# Designing a nanobody against SinR

The target is the bacterial HTH-type transcriptional regulator SinR: MGWDTGVTVATPLGDKIRRLRREQKLSLDALAAAAGMSKSYLWELENNDDANPTMEKLASIAAVLNVTPEFLAHNELADQPEDAFDKAFFRNYKTLKPETKHQLLEILKTLKKTQG

Starting nanobody, numbered sequentially along its chain: EVQLVESGGGVVQPGGSLRLSCAASGFPISSDTMYWYRQAAGIERELIAYINRNGYIYYVDSVKGRFTISRDNSENTMYLQMNSLRAEDTGLYYCARLVRRRGPDNGYVEAKKHWGQGTLVTVSS

Co-folded model of the target and the binder:
Amino acid sequence: MGWDTGVTVATPLGDKIRRLRREQKLSLDALAAAAGMSKSYLWELENNDDANPTMEKLASIAAVLNVTPEFLAHNELADQPEDAFDKAFFRNYKTLKPETKHQLLEILKTLKKTQG
Amino acid sequence: EVQLVESGGGVVQPGGSLRLSCAASGFPISSDTMYWYRQAAGIERELIAYINRNGYIYYVDSVKGRFTISRDNSENTMYLQMNSLRAEDTGLYYCARLVRRRGPDNGYVEAKKHWGQGTLVTVSS
Repeated sequence: MGWDTGVTVATPLGDKIRRLRREQKLSLDALAAAAGMSKSYLWELENNDDANPTMEKLASIAAVLNVTPEFLAHNELADQPEDAFDKAFFRNYKTLKPETKHQLLEILKTLKKTQG
Repeated sequence: EVQLVESGGGVVQPGGSLRLSCAASGFPISSDTMYWYRQAAGIERELIAYINRNGYIYYVDSVKGRFTISRDNSENTMYLQMNSLRAEDTGLYYCARLVRRRGPDNGYVEAKKHWGQGTLVTVSS
């Protein structure tokens, strides 16, 4: 059984921005203001699959969301912040059969015991 | 109280160098993203570089390769080393900090920049 280190998914820019914004409890208006852009421009980025912002715009958003502009721009398997890896882990965990979940939890317990 | 104080500005010839400092008080300089902006006469402030709390550094294309941002956590100070200065680099240079606060609605976070007062850089022949 291979462990899927992440879902092989093209993650649209808008979905990444919206997800990170909501995780940080920022309104659309708050992120737009902090990133130095209009609310309508940011709405378009989150909701228009054809949006193609400049690297400077991406960098301004990334600064507020505390990710790299490269992470936002990447369309496939991205180098994710630690939080994104945790989410990928839980997605794979949820699809496991109960027996496999139990085995994984026992393995985790053993690893934590030897972890410093 | 939170304060940001820029210094190190001055008059310099084209091709010269300056080192700006942004001394922070009231918070650790590494606690969130710190920015450098500049403002030329008649123009809105423009971003030139930032360093986020994880140490990632971004430069706009017009300064990349000439400017270097750094921070010294023991002095609680951010720096901007500016080399190969050009006339178009003239302006008022500001540092800024991203500030996050829980808003009146408990499920909502406000984020905005807190600004220093600026230090003037003049590049002239």

All structures and binding outcomes here are computed predictions, and none has been measured in an experiment.

## Mutant 1

The binder's Tyr108, in CDR3, rests against SinR's Ser27. What does Tyr108Val do?

Result: Predicted affinity decreases sharply, and no reliable binding position emerges. Valine may be too small to replace the ring, or its branching may disturb the loop.

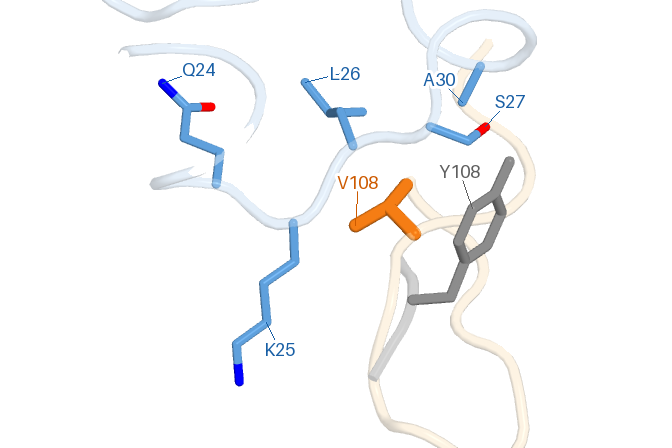
Tyr108Val beside SinR's Lys25, Leu26 and Ser27, with the old side chain gray, the new one orange and target residues blue. Each close-up shows one of several predicted models, with close polar atoms joined by dashes; a bond that most other predictions lack is treated as absent in the text.

## Mutant 2

In CDR2, Tyr50 covers SinR's Ala59 and Ala63 and hydrogen-bonds to the Ala59 backbone, while Arg53 lies against SinR's Asn66. How does Tyr50Arg+Arg53Thr fare?

Result: There is a large decrease in predicted affinity, and the binder cannot be placed with confidence. A charged arginine probably suits the nonpolar alanines poorly, though either mutation could be responsible.

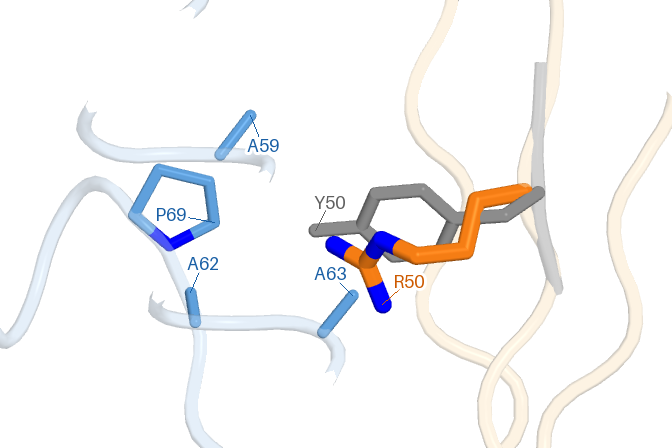
Tyr50Arg, overlaid on the earlier pose, with SinR's Ala59, Ala62, Ala63 and Pro69.

## Mutant 3

Asn106, in CDR3, has no lasting contact with the target. What happens with Asn106Thr?

Result: Predicted affinity increases, and this mutant becomes the running best. Threonine makes no consistent contact either, so the contacts do not explain the gain. An effect on the loop's shape is possible.

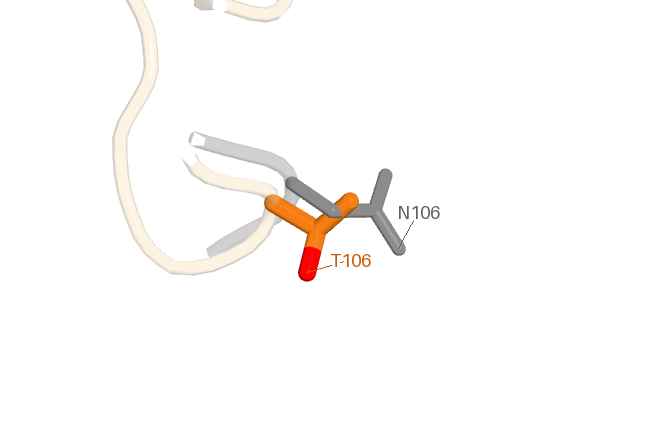
Asn106Thr, with no target residue near enough to show.

## Mutant 4

In CDR3, Leu98 sits against SinR's Val64, and Tyr108 meets SinR's Ser27 in the starting design. What comes of Leu98Trp+Tyr108Glu?

Result: Against the new running best, predicted affinity decreases greatly, leaving the complex's arrangement uncertain. Tryptophan may crowd the target helix, and glutamate removes an aromatic surface, but their effects cannot be separated here.

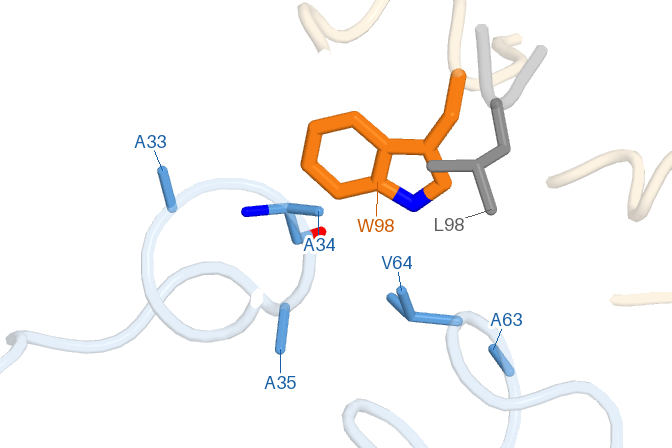
Leu98Trp, overlaid on the earlier pose, near SinR's Ala34, Ala35, Ala63 and Val64.

## Mutant 5

Asp32, in CDR1, does not consistently touch SinR. What is the effect of Asp32Ser?

Result: Predicted affinity decreases steeply, and the binder has no dependable placement. No direct contact accounts for this. Aspartate might help arrange CDR1 so that neighboring Thr33 can reach the target.

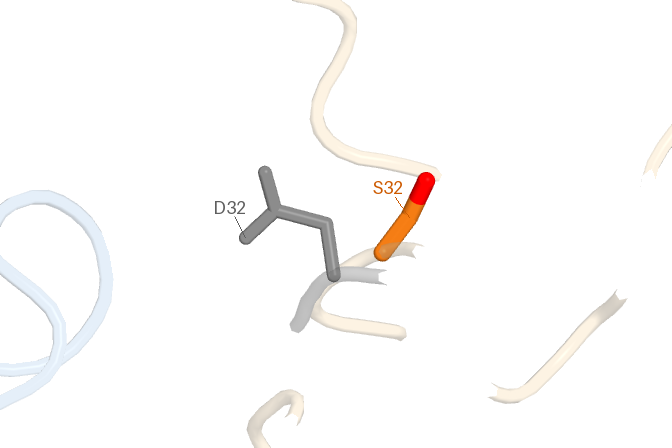
Asp32Ser, with no target residue within drawing distance.

## Mutant 6

Tyr35 in CDR1 touches SinR's Ala63, while Tyr56 in CDR2 lies over SinR's Thr68 and Pro69 and hydrogen-bonds to its Glu70. What does Tyr35Thr+Tyr56Val do?

Result: The pair brings a large decrease in predicted affinity, with no convincing bound arrangement. The short replacements probably cannot reach the surfaces that the rings cover, although the share of each is unknown.

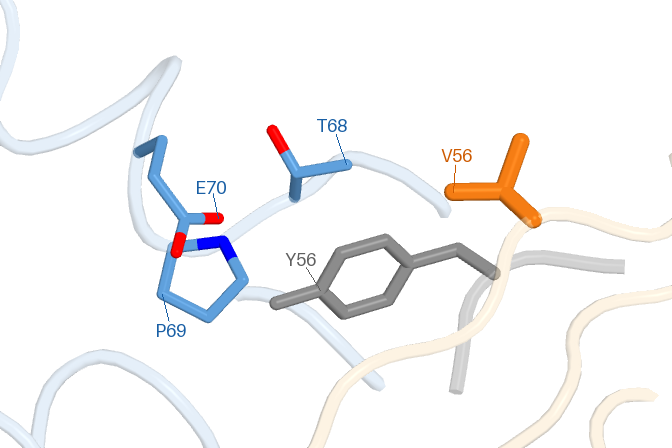
Tyr56Val beside SinR's Thr68, Pro69 and Glu70.

## Mutant 7

The binder's Tyr50 covers SinR's Ala59 and Ala63, bonding to the former's backbone, and Lys113 in CDR3 hydrogen-bonds to the backbone of SinR's Ala34. What about Tyr50Ile+Lys113Met?

Result: Predicted affinity decreases markedly, and where the binder sits becomes unclear. Neither nonpolar side chain can donate a hydrogen bond, so losing either link to the target backbone could contribute.

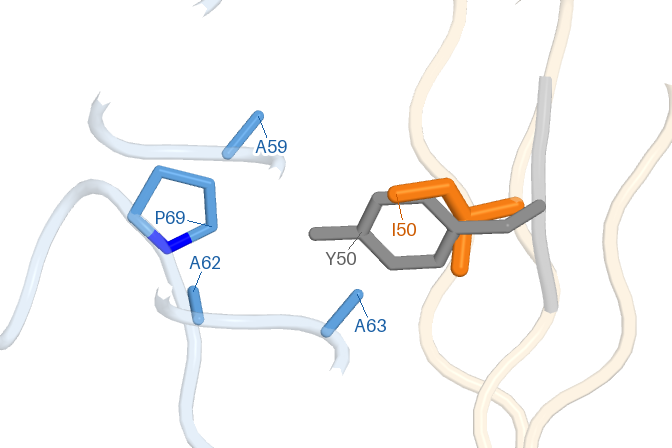
Tyr50Ile, superimposed on the earlier pose, with SinR's Ala59, Ala62, Ala63 and Pro69.

## Mutant 8

In CDR2, Arg53 leans on SinR's Asn66 and Tyr58 on its Ala59. How does Arg53Asn+Tyr58Gly compare with the running best?

Result: Predicted affinity decreases greatly. The binder shifts, with Asn53 only grazing SinR's Asn66 and Gly58 brushing its Pro69. The binder's Thr33 and Tyr50 lose their hydrogen bonds to the target backbone, and Tyr56 comes off Pro69. One or both original side chains seem to hold the binder in position for these other contacts.

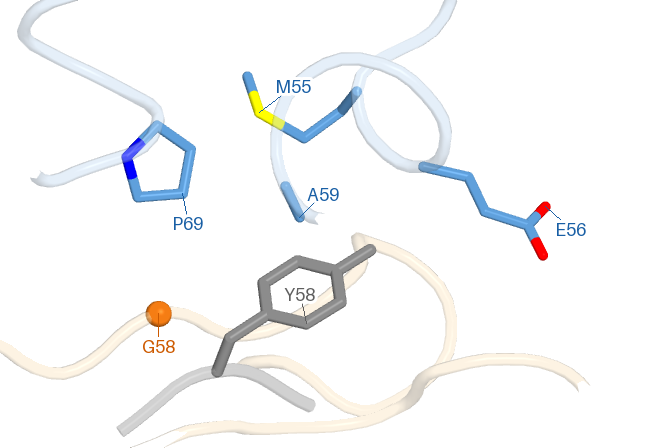
Tyr58Gly with SinR's Met55, Glu56, Ala59 and Pro69.

## Mutant 9

The binder's Tyr50 and Tyr58 both meet SinR's Ala59, and Tyr50 also bonds to its backbone and covers Ala63. What follows from Tyr50Met+Tyr58Ile?

Result: A steep decrease in predicted affinity follows, with no trustworthy model of the complex. Hydrophobic character alone appears insufficient on this helix, where small alanines leave room for broad, flat rings.

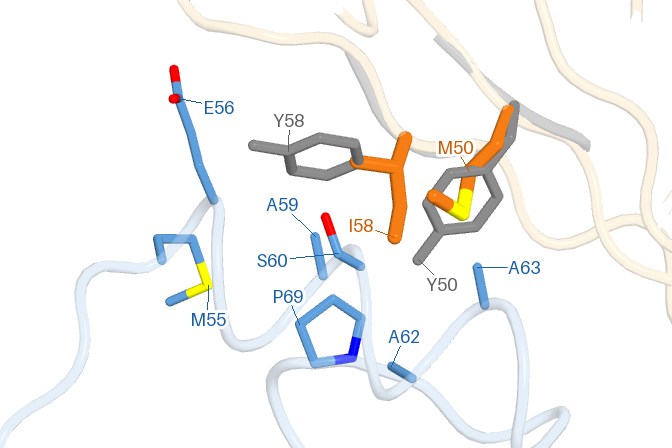
Tyr50Met+Tyr58Ile, overlaid on the earlier pose, near SinR's Glu56, Ala59, Ser60 and Ala63.

## Mutant 10

The binder's Tyr56 engages SinR's Thr68, Pro69 and Glu70, while Arg100 in CDR3 hydrogen-bonds to SinR's Gln24 and the backbone of its Val64. What does Tyr56Asn+Arg100Tyr change?

Result: Predicted affinity decreases sharply, and the new contacts cannot be reliably assigned. Asparagine lacks the ring's surface, and tyrosine cannot reproduce arginine's spread of hydrogen-bond donors. Either loss may matter.

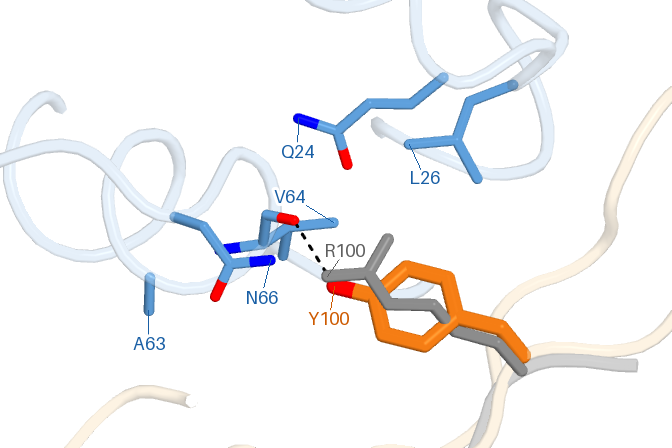
Arg100Tyr among SinR's Gln24, Leu26, Ala63, Val64 and Asn66.

## Mutant 11

The binder's Tyr56 spans SinR's Thr68 and Pro69 and hydrogen-bonds to its Glu70. How does Tyr56His fare on its own?

Result: The decrease in predicted affinity is large. Histidine stays against Thr68 but loses the Pro69 contact and the Glu70 bond. This suggests that the site needs tyrosine's larger ring and the reach of its hydroxyl.

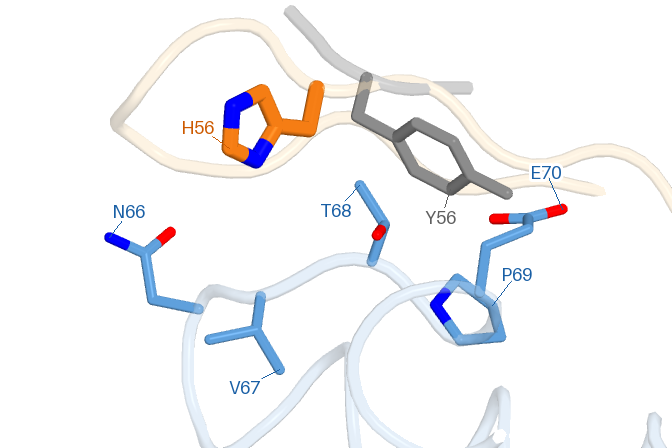
Tyr56His beside SinR's Thr68, Pro69 and Glu70.

## Mutant 12

The binder's Tyr35 rests on SinR's Ala63. What happens with Tyr35Ile alone?

Result: Predicted affinity decreases heavily, and the binder finds no well-defined position. Isoleucine, like the threonine tried earlier, is shorter and branches near the backbone, so it may leave the space beside Ala63 unfilled.

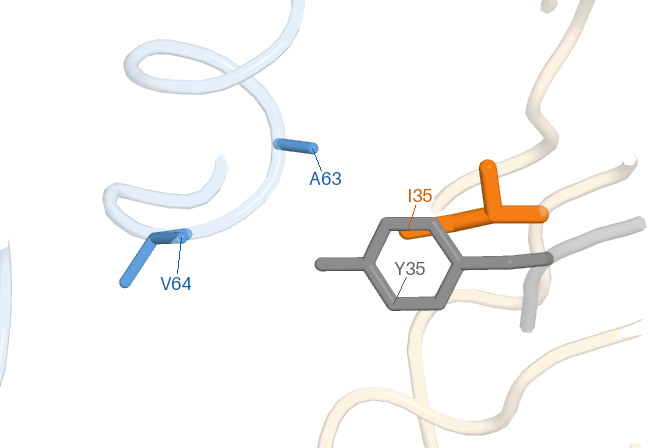
Tyr35Ile next to SinR's Ala63 and Val64.

## Mutant 13

Neither Gly103 nor Lys112, both in CDR3, keeps a regular contact with SinR. What does Gly103Asp+Lys112Tyr do?

Result: The mutant increases predicted affinity, so both mutations join Asn106Thr in the running best. Asp103 has no stable target contact, and Tyr112 just brushes SinR's Ala34. So light a contact explains little. The ring, a less flexible loop or reduced positive charge might help, and neither mutation can be credited alone.

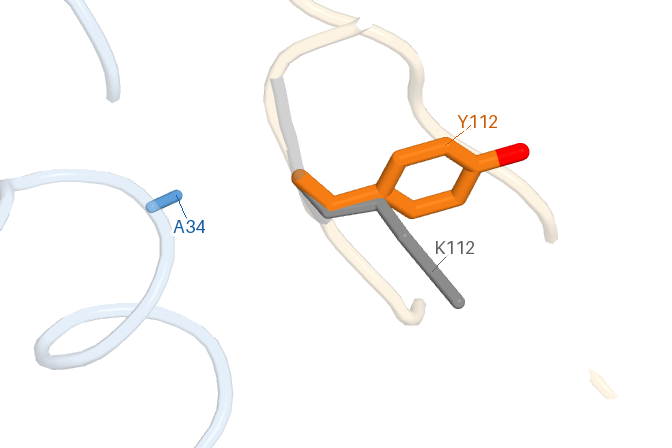
Lys112Tyr near SinR's Ala34, with the old binder overlaid on the new pose.

## Mutant 14

In the running best's CDR3, Pro104 has no persistent target contact, and Tyr108 only skims SinR's Lys25, Leu26 and Ser27. What comes of Pro104Ser+Tyr108Glu?

Result: Predicted affinity decreases. Ser104 gains no regular contact, and Glu108 retains only a faint one with Lys25, despite their opposite charges. Losing the ring's coverage or proline's rigidity could be the cause.

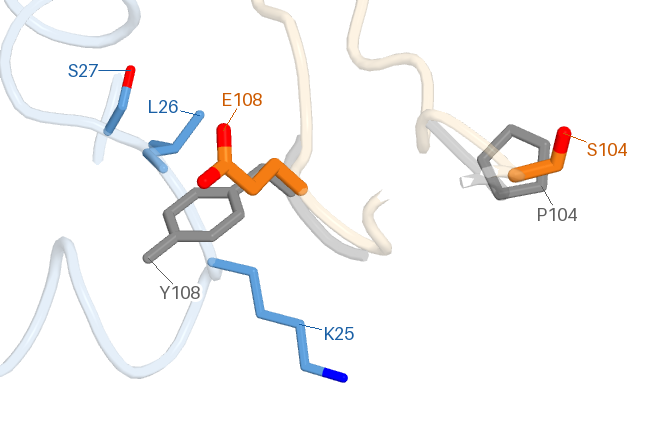
Pro104Ser+Tyr108Glu with SinR's Lys25, Leu26 and Ser27.

## Mutant 15

Ser31, in CDR1, makes no sustained contact with SinR. What is the effect of Ser31Arg?

Result: Predicted affinity is essentially unchanged, and the mutation is not carried forward. Arginine finds no lasting partner on the target, perhaps because it faces solvent. The binder's Thr33 loses its hydrogen bond to the backbone of SinR's Ala63, at no evident net cost.

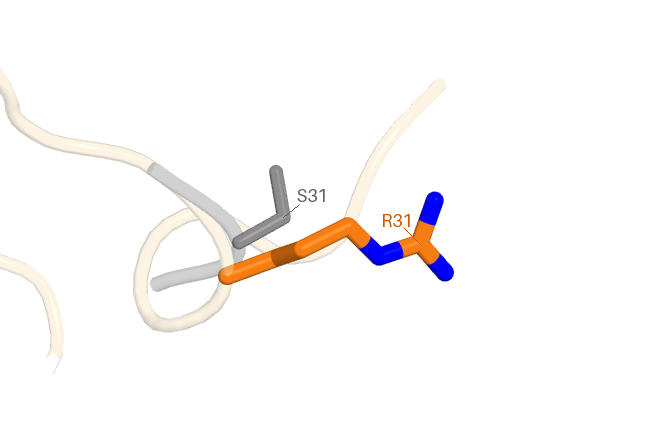
Ser31Arg, with no target residue close enough to appear.

## Mutant 16

Thr33 in CDR1 hydrogen-bonds to the backbone of SinR's Ala63, and Gly107 in CDR3 grazes SinR's Lys25. How does Thr33Arg+Gly107Ile fare?

Result: Predicted affinity shows a large decrease, and the binding arrangement is left in doubt. Both mutations add bulk. Arginine may not fit against the target helix, or isoleucine may hinder a bend that glycine allows.

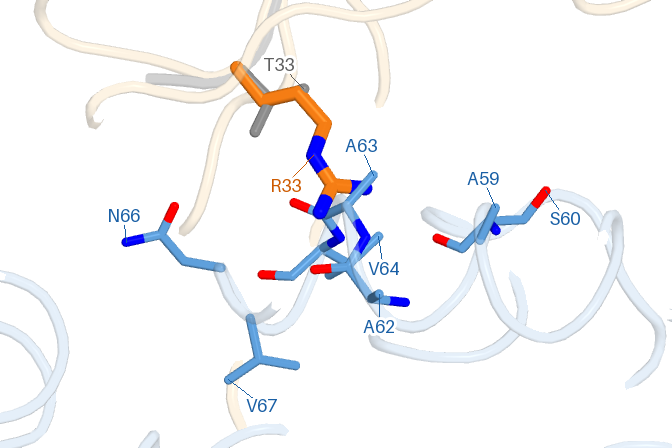
Thr33Arg, superimposed on the earlier pose, near SinR's Ala62, Ala63, Val64 and Asn66.

## Mutant 17

Ala111, in CDR3, lightly touches SinR's Leu26, Ala30 and Ala34. What does Ala111Gly do?

Result: Predicted affinity decreases greatly. Glycine skims SinR's Ala30, Ala33 and Ala34, while the binder's Thr33 loses its bond to SinR's Ala63 and Arg53 comes off SinR's Asn66. Alanine's methyl group may help seat or stiffen CDR3, with effects across the interface.

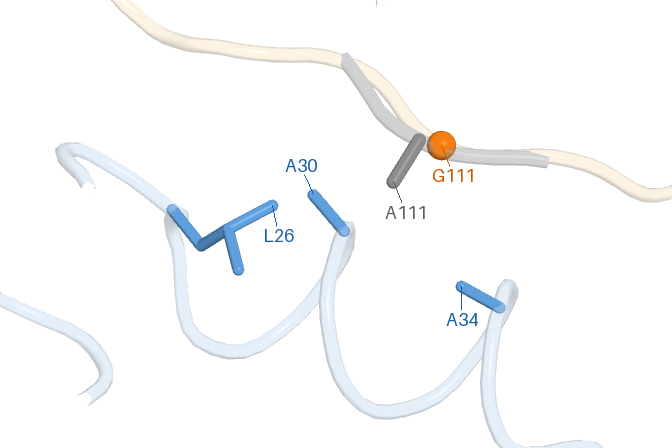
Ala111Gly beside SinR's Leu26, Ala30 and Ala34.

## The final design

The overall best is mutant 13, which carries Gly103Asp+Asn106Thr+Lys112Tyr: EVQLVESGGGVVQPGGSLRLSCAASGFPISSDTMYWYRQAAGIERELIAYINRNGYIYYVDSVKGRFTISRDNSENTMYLQMNSLRAEDTGLYYCARLVRRRDPDTGYVEAYKHWGQGTLVTVSS

Its predicted affinity is far higher than the starting design's, and its interface is modelled with moderate confidence.

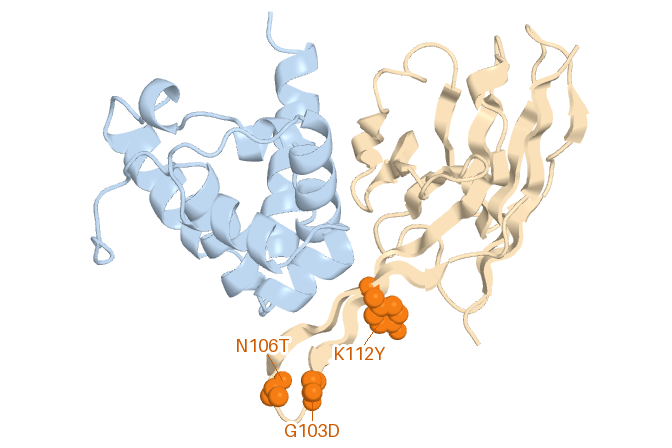
The final complex, with SinR pale blue, the binder pale orange and side chains that differ from the start as orange spheres.

## What does SinR want from a binder?

The predictions favor tyrosines at binder positions 35, 50 and 58, covering Ala59 and Ala63 on a target helix, with Tyr50 also hydrogen-bonding to the backbone. Another tyrosine at 56 spans SinR's Thr68 and Pro69 and reaches its Glu70. Single mutations support Tyr35 and Tyr56, whereas the evidence for Tyr50 and Tyr58 comes from pairs.

Around these rings, the favored design keeps a small, polar Thr33 at SinR's Ala63, a long Arg53 against its Asn66 and an aliphatic Leu98 against its Val64. The binder's Arg100 and Lys113 donate hydrogen bonds to the target backbone, with Arg100 also reaching SinR's Gln24. None of these is mutated alone. The binder's Val109, never mutated, lies against SinR's Lys25 and Leu26 and pairs backbone to backbone with Lys25.

The predictions disfavor shrinking the tyrosines, and also mutants that add bulk at binder positions 33 or 98 or replace the donors at 100 or 113. They favor keeping the binder's Asp32, Tyr108 and Ala111, so little or no contact does not make a residue safe to change. The predicted gains come from CDR3 positions outside the main contacts, Thr106 and the pairing of Asp103 with Tyr112, with the core side chains left intact.